Nanobody substitutions against an addiction module antitoxin

The target is an addiction module antitoxin from Actinomycetes.

Target sequence: MSSTYRTVFRPEAQAELRKAPRDMALRILVKLTERETDPLGYNTTALVSQPDRRRLRVGDYRVIYTIDEGELTVWVVRVGHRSTVYDT

Starting nanobody (numbered sequentially, not by an antibody scheme): QVQLVESGGGLVQAGGSLRLSCAASGSTSPILNMGWYRQAPGKQREVVATSNIYGKIKYADSVKGRFTISRDNDKNTVDLQMNNLKPEDTADYYCRATEFDLEELSVSYWGQGTQVTVSS

Backbone model:
């Protein structure tokens, strides 16, 4: 079953991605294209404290996102370095 | 804006081969992912194969070993070599490309599709 999702960034995540180095931003975006056909895919895990949120690992960066099955949307909530992305 | 043009579809006997081609034009930014999807009558569109800008390739389980995707990043083309075709491969085949965008971060485009019919 392979519905195709679209990726949408919340404003905070968009700003965070724009601050990342260009090569990392491109890597993150490429990995997000993989989630559009496999939103629960490899290298992602549900967050313990917020189980409706998932974490995608890209090098030292983490992408926090949610899945809206009704709108076929992957909502990107946060993008940040692993050392700081969980502080909020 | 990116425009995608597919070609190579047609009618073929089971066990035969076809090669689909897709060319992207009008791109001004890196194309992060390109791939082939298919949709049979009455079914949802499904991924067949993808190739990202870094060369990572993924296949649907149903086509592994029979289909080969290849991508040319300089020409922004993606081809799908389909061997040992089966009647269940009958579908409209669509090319998809995801382009980097400064405002939206990424934007996806679809081709108009090319029909593949595999007769038994």
């Amino acid at each position: 079953m392979s519905s195709t999702y679209r990726t949408v960034f919340r404003p905070e995540a968009q700003a965070e991605l724009r601050k990342a180095p260009r090569d990392m931003a491109l890597r993150i975006l490429v990995k997000l294209t993989e989630r559009e056909t496999d939103p629960l895919g490899y290298n992602t895990t549900a967050l313990v404290s917020q189980p409706d949120r998932r974490r995608l690992r890209v090098g030292d960066y983490r992408v926090i996102y949610t899945i809206d099955e009704g709108e076929l949307t992957v909502w990107v909530v946060r993008v940040g370095h692993r050392s700081t992305v969980y502080d909020t | 804006q990116v425009q995608l043009v597919e070609s190579g579809g047609g009618l073929v006997q089971a066990g035969g081969s076809l090669r689909l081609s897709c060319a992207a034009s009008g791109s001004t930014s890196p194309i992060l992912n390109m791939g082939w999807y298919r949709q049979a009558p009455g079914k949802q569109r499904e991924v067949v194969a993808t190739s990202n800008i870094y060369g990572k390739i993924k296949y649907a389980d149903s086509v592994k070993g029979r289909f080969t995707i290849s991508r040319d990043n300089d020409k922004n083309t993606v081809d799908l070599q389909m061997n040992n075709l089966k009647p269940e491969d009958t579908a409209d085949y669509y090319c998809r490309a995801t382009e980097f965008d400064l405002e939206e971060l990424s934007v996806s485009y679809w081709g108009q599709g090319t029909q593949v019919t595999v007769s038994s």

All structures and binding effects here are computed, not measured, and may be mistaken.

The first variant changes the binder's Leu32 to Phe in CDR1, Tyr54 to Phe in CDR2 and Ser108 to Gly in CDR3. In the starting parent, Leu32 touches target Leu29 and Val30, Tyr54 lies against target Arg27 and Val30, and Ser108 grazes target Glu36. Predicted affinity decreases sharply. The variant cannot be placed reliably on the target, so contacts offer no explanation, and no one substitution can be blamed.

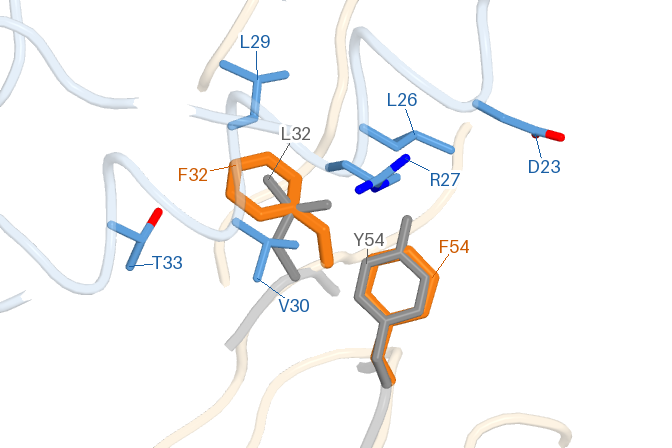
Leu32 to Phe and Tyr54 to Phe, with old side chains in gray, new ones in orange and target residues, including Arg27, Leu29 and Val30, in blue. The close-ups each come from a single predicted structure, whose polar contacts are dashed; the text counts only contacts that most of the models share.

Asn52 to Thr alters a CDR2 residue that rests against target Val30. The variant comes out far ahead in the prediction and becomes the parent. Thr52 touches both Val30 and Glu34 of the target, and binder Lys58 gains a salt bridge to target Asp38. The branched side chain may fit better against these two helix residues, which lie a turn apart, and the new charge pair may add to the gain.

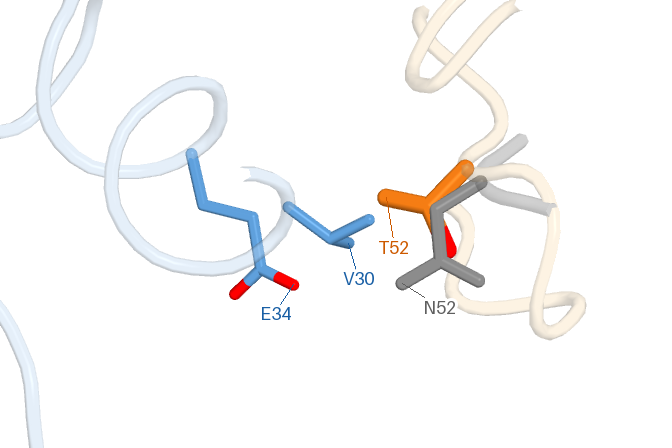
Asn52 to Thr, beside target Val30 and Glu34.

Tyr54 to Arg replaces the CDR2 ring that lies on target Arg27 and Val30. This is predicted to destabilize the complex severely, and Tyr54 stays. No dependable binding geometry emerges. A plausible reason is that arginine gives up the flat aromatic surface and brings a positive charge near target Arg27 and Lys31.

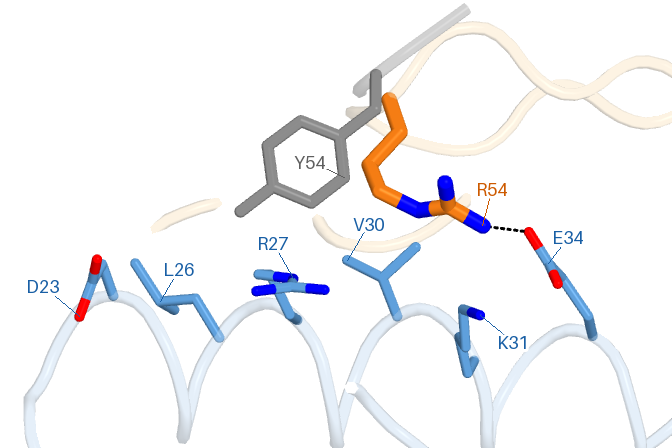
Tyr54 to Arg, with target Arg27, Val30 and Lys31 among the surrounding residues.

In CDR1, Asn33 to Asp changes a residue that sits against target Thr33 and hydrogen bonds to it. The prediction puts this variant far behind the parent. Asp33 still touches the threonine, but the hydrogen bond is gone. Binder Tyr37 also loses target Thr37, and binder Lys56 loses its salt bridge to target Glu34, although binder Phe100 picks up target Arg22. Aspartate lacks the amide's hydrogen bond donor, and its charge is probably unwelcome near Glu34.

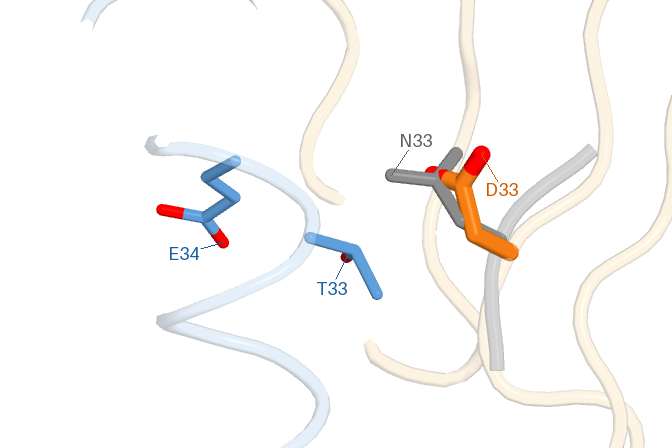
Asn33 to Asp, next to target Thr33 and Glu34.

Phe100 to Tyr adds a hydroxyl to a CDR3 ring that contacts target Leu26 and Leu29. Predicted affinity is essentially unchanged, so the parent keeps Phe100. Tyrosine meets the same two leucines, which suggests that the ring does the work and the hydroxyl adds little.

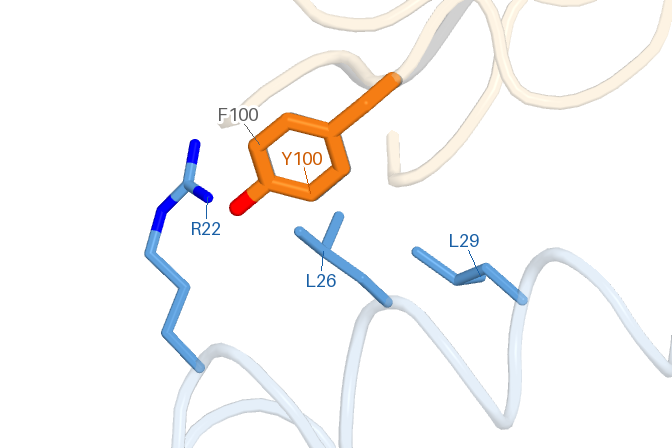
Phe100 to Tyr, with target Arg22, Leu26 and Leu29.

Asn33 to Leu swaps the binder amide that hydrogen bonds to target Thr33 for a nonpolar group of similar size. A large decrease in predicted affinity follows. Leucine stays against the threonine but cannot make the bond. Binder Tyr37 comes away from target Thr4 and Thr37, and the salt bridge from binder Lys56 to target Glu34 disappears. As with aspartate, filling the space seems insufficient without the hydrogen bond.

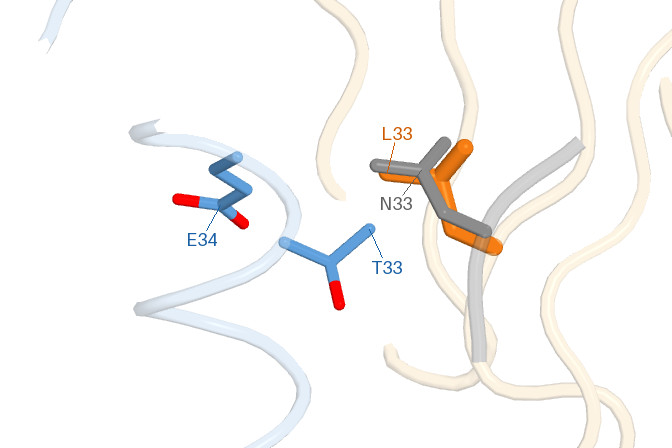
Asn33 to Leu, shown with target Thr33 and Glu34.

Asn33 to Ile puts a side chain that branches near the backbone in place of the same hydrogen bonding partner of target Thr33. The variant comes out far behind in the prediction, and Asn33 is retained. Its position on the target is too uncertain for contacts to be read. All three replacements lack the side chain amide, which points to that group as what this site needs.

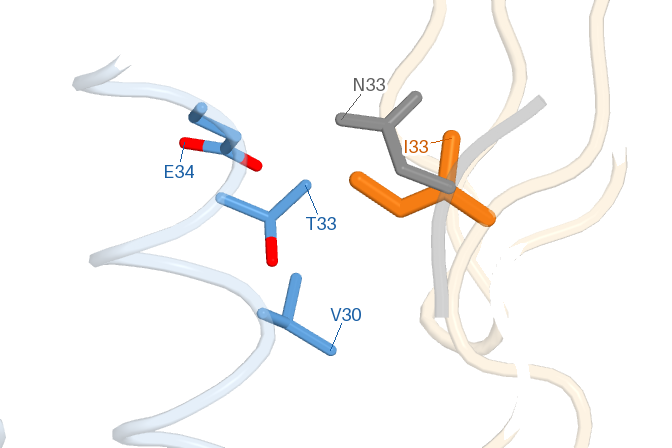
Asn33 to Ile, near target Val30, Thr33 and Glu34.

Ser106 to Leu enlarges a CDR3 residue that has no consistent contact with the target. The substitution is predicted to stabilize the complex and is carried forward. Leu106 reaches target Thr7, Leu29 and Thr33, and binder Arg96 gains a hydrogen bond to the backbone of target Tyr5. Covering this surface between a strand and a helix apparently outweighs two losses: the contact of binder Phe100 with target Leu26, and the backbone hydrogen bond of binder Glu103 with target Arg18.

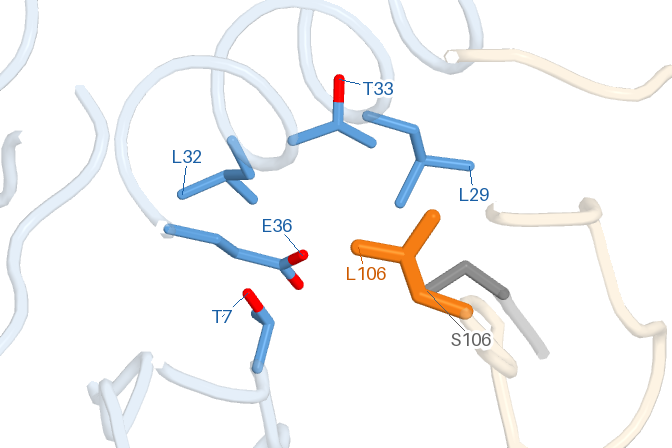
Ser106 to Leu, among target residues including Thr7, Leu29 and Thr33.

Next door in CDR3, Leu105 to Lys changes a residue nestled against target Phe9, Gln14 and Leu17. Relative to the new parent, predicted affinity decreases steeply. The modelled complex has no trustworthy arrangement, but a likely cause is the cost of burying a charge in a largely nonpolar patch.

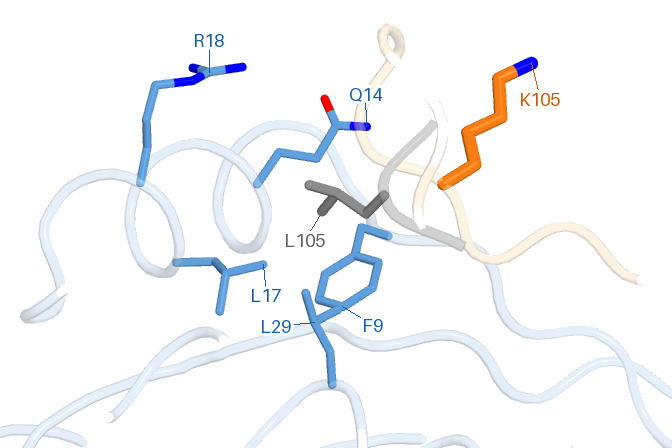
Leu105 to Lys, with target Phe9, Gln14, Leu17, Arg18 and Leu29.

Leu105 to Ala shortens that same binder side chain, which spans target Phe9, Gln14 and Leu17. This variant falls behind the parent in the prediction, though by less than the lysine variant does. Alanine reaches only Phe9. A methyl group appears chemically acceptable here but too small to cover the patch.

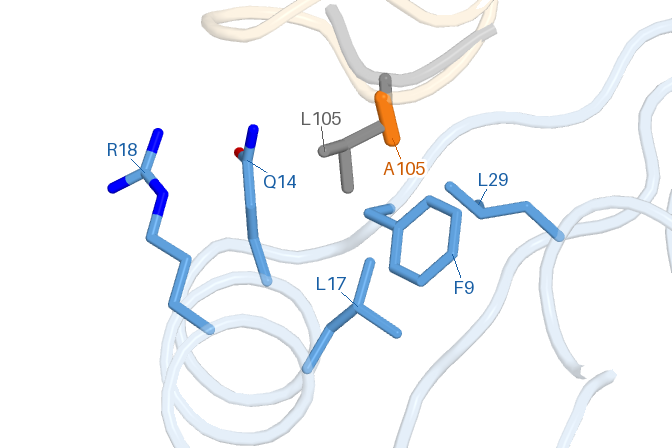
Leu105 to Ala, facing target Phe9, Gln14 and Leu17.

At the base of CDR3, Arg96 to Asn replaces a residue that touches target Thr4, hydrogen bonds to the backbone of target Tyr5 and forms a salt bridge with target Glu36. The change is predicted to destabilize the complex and is not kept. Asn96 makes no lasting contact with the target, although binder Phe100 regains target Leu26. Both the reach and the positive charge of arginine probably matter.

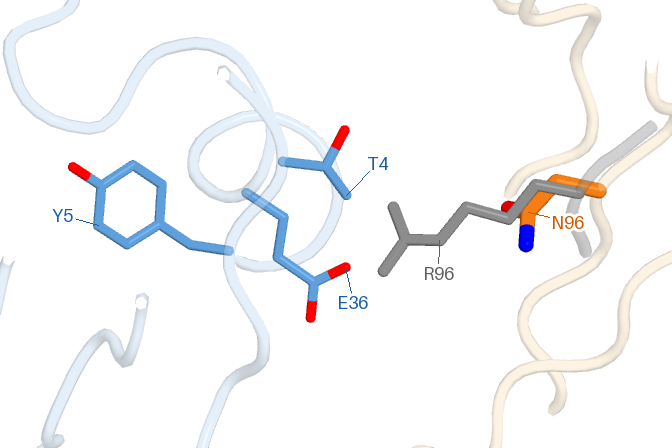
Arg96 to Asn, with target Thr4, Tyr5 and Glu36.

Leu106 to Asn places a polar side chain of similar size where the binder's leucine meets target Thr7, Leu29 and Thr33. Predicted affinity decreases greatly, so Leu106 remains. Asparagine holds on to Leu29 alone, and binder Arg96 loses its hydrogen bond to target Tyr5, while binder Phe100 again reaches target Leu26. This supports the idea that the position rewards nonpolar bulk, since an amide is costly to shield from water without a hydrogen bonding partner.

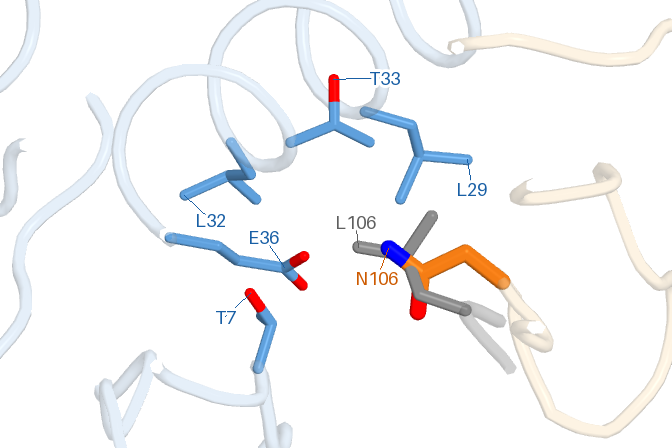
Leu106 to Asn, with nearby target residues including Thr7, Leu29 and Thr33.

Lys56 to Ser alters a CDR2 residue that forms a salt bridge with target Glu34 but also lies close to the like charge of target Lys31. The variant comes out about level in the prediction, and the parent is unchanged. Ser56 hydrogen bonds to Glu34, while binder Arg96 loses its bond to the backbone of target Tyr5. Relief from repulsion may roughly offset what is given up.

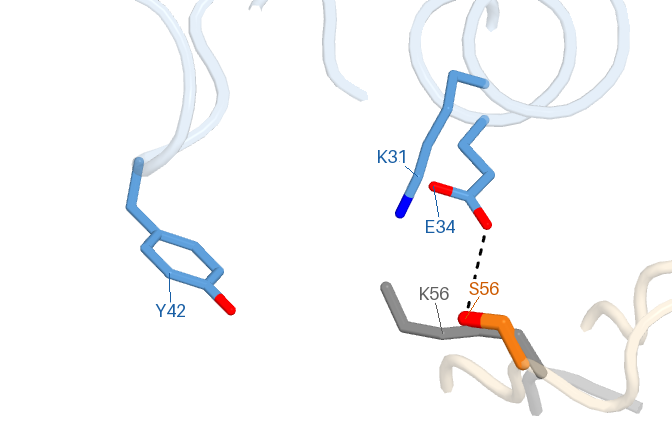
Lys56 to Ser, beside target Lys31, Glu34 and Tyr42.

Lys56 to Tyr sets an aromatic ring in place of the binder lysine that pairs with target Glu34 near target Lys31. Predicted affinity hardly moves, and the substitution is not adopted. Tyr56 leans against Glu34 with no salt bridge. The position seems tolerant, perhaps because the attraction and repulsion felt by lysine nearly cancel.

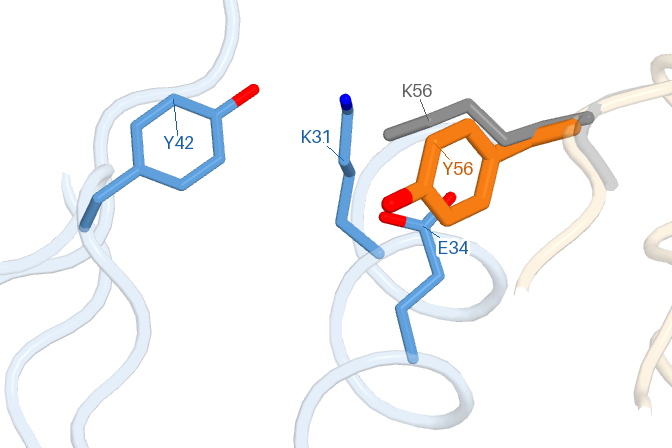
Lys56 to Tyr, with target Lys31, Glu34 and Tyr42.

Another variant combines Lys56 to Ser with two CDR3 substitutions, Thr98 to Ile and Leu102 to Glu. In the parent, Lys56 pairs with target Glu34, Thr98 touches target Thr33, and Leu102 makes a backbone hydrogen bond with target Arg18. Predicted affinity increases, and all three pass into the parent. Ser56 hydrogen bonds to Glu34, Ile98 stays against Thr33, and Glu102 keeps the backbone bond while adding a salt bridge to target Arg22. Binder Phe100 and Glu103 recover their contacts with target Leu26 and Arg18, respectively, and binder Arg96 loses its bond to target Tyr5. Since Ser56 alone makes little difference, the gain may come from the new charge pair, the more nonpolar isoleucine or the combination, but neither CDR3 substitution is tested by itself.

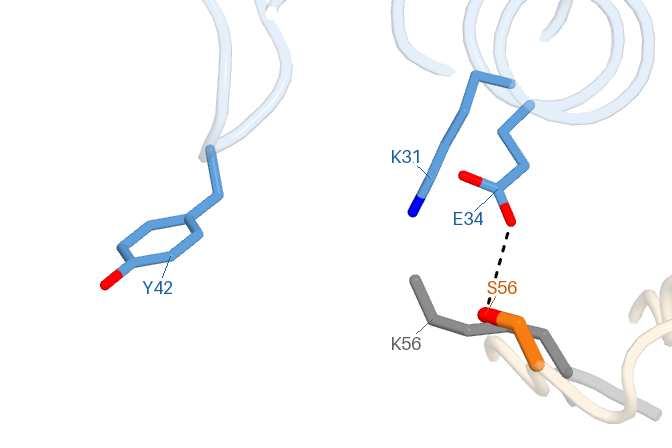
Lys56 to Ser in the combined variant, near target Lys31, Glu34 and Tyr42.

Leu105 to Phe brings a larger nonpolar side chain to the binder position that contacts target Phe9, Gln14 and Leu17. The complex is predicted to be about as stable as before, and Leu105 stays. The ring keeps those partners and also reaches target Arg18 and Leu29, but binder Glu103 loses its backbone hydrogen bond with target Gln14. The added surface may be offset by a small disturbance of the loop.

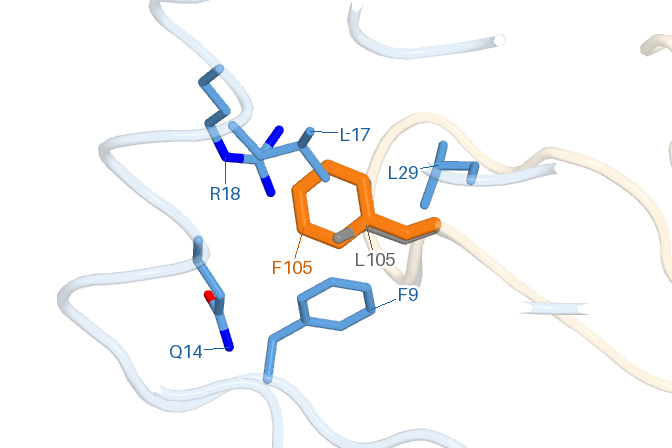
Leu105 to Phe, among target Phe9, Gln14, Leu17, Arg18 and Leu29.

The best design overall carries Asn52 to Thr, Lys56 to Ser, Thr98 to Ile, Leu102 to Glu and Ser106 to Leu. It comes out far ahead of the starting nanobody in the prediction, and its interface is modelled with confidence.

Final sequence: QVQLVESGGGLVQAGGSLRLSCAASGSTSPILNMGWYRQAPGKQREVVATSTIYGSIKYADSVKGRFTISRDNDKNTVDLQMNNLKPEDTADYYCRAIEFDEEELLVSYWGQGTQVTVSS

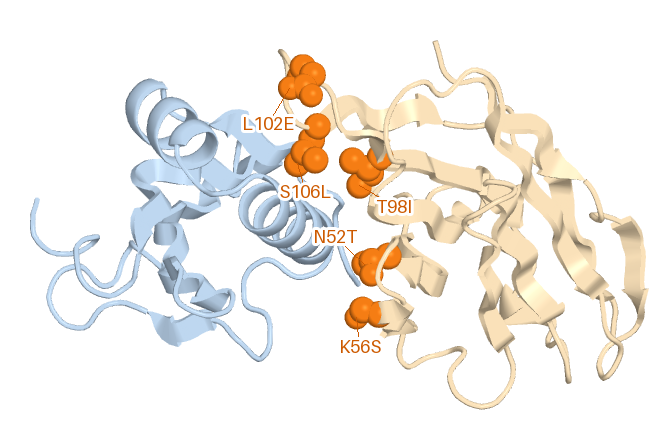
The whole final complex, with the target in pale blue, the binder in pale orange and the side chains that differ from the start as orange spheres.

Against this target, the predictions favor nonpolar CDR3 side chains of adequate size: Leu or Phe at binder position 105 against target Phe9 and Leu17, Leu at 106 against target Thr7, Leu29 and Thr33, and Phe or Tyr at 100 against target Leu26 and Leu29. Along the target helix bearing Val30 and Thr33, they favor binder Asn33 for its hydrogen bond, the small branched Thr52, and Tyr over Arg at 54. Complementary charges also appear useful, with binder Arg96 facing target Glu36 and, less certainly, binder Lys58 and Glu102 facing target Asp38 and Arg22. Binder position 56 accepts Lys, Ser or Tyr. The predictions argue against replacing the binder's amide at 33, putting a positive charge at 54 or 105, shortening the side chains at 96 or 105, and making 106 polar.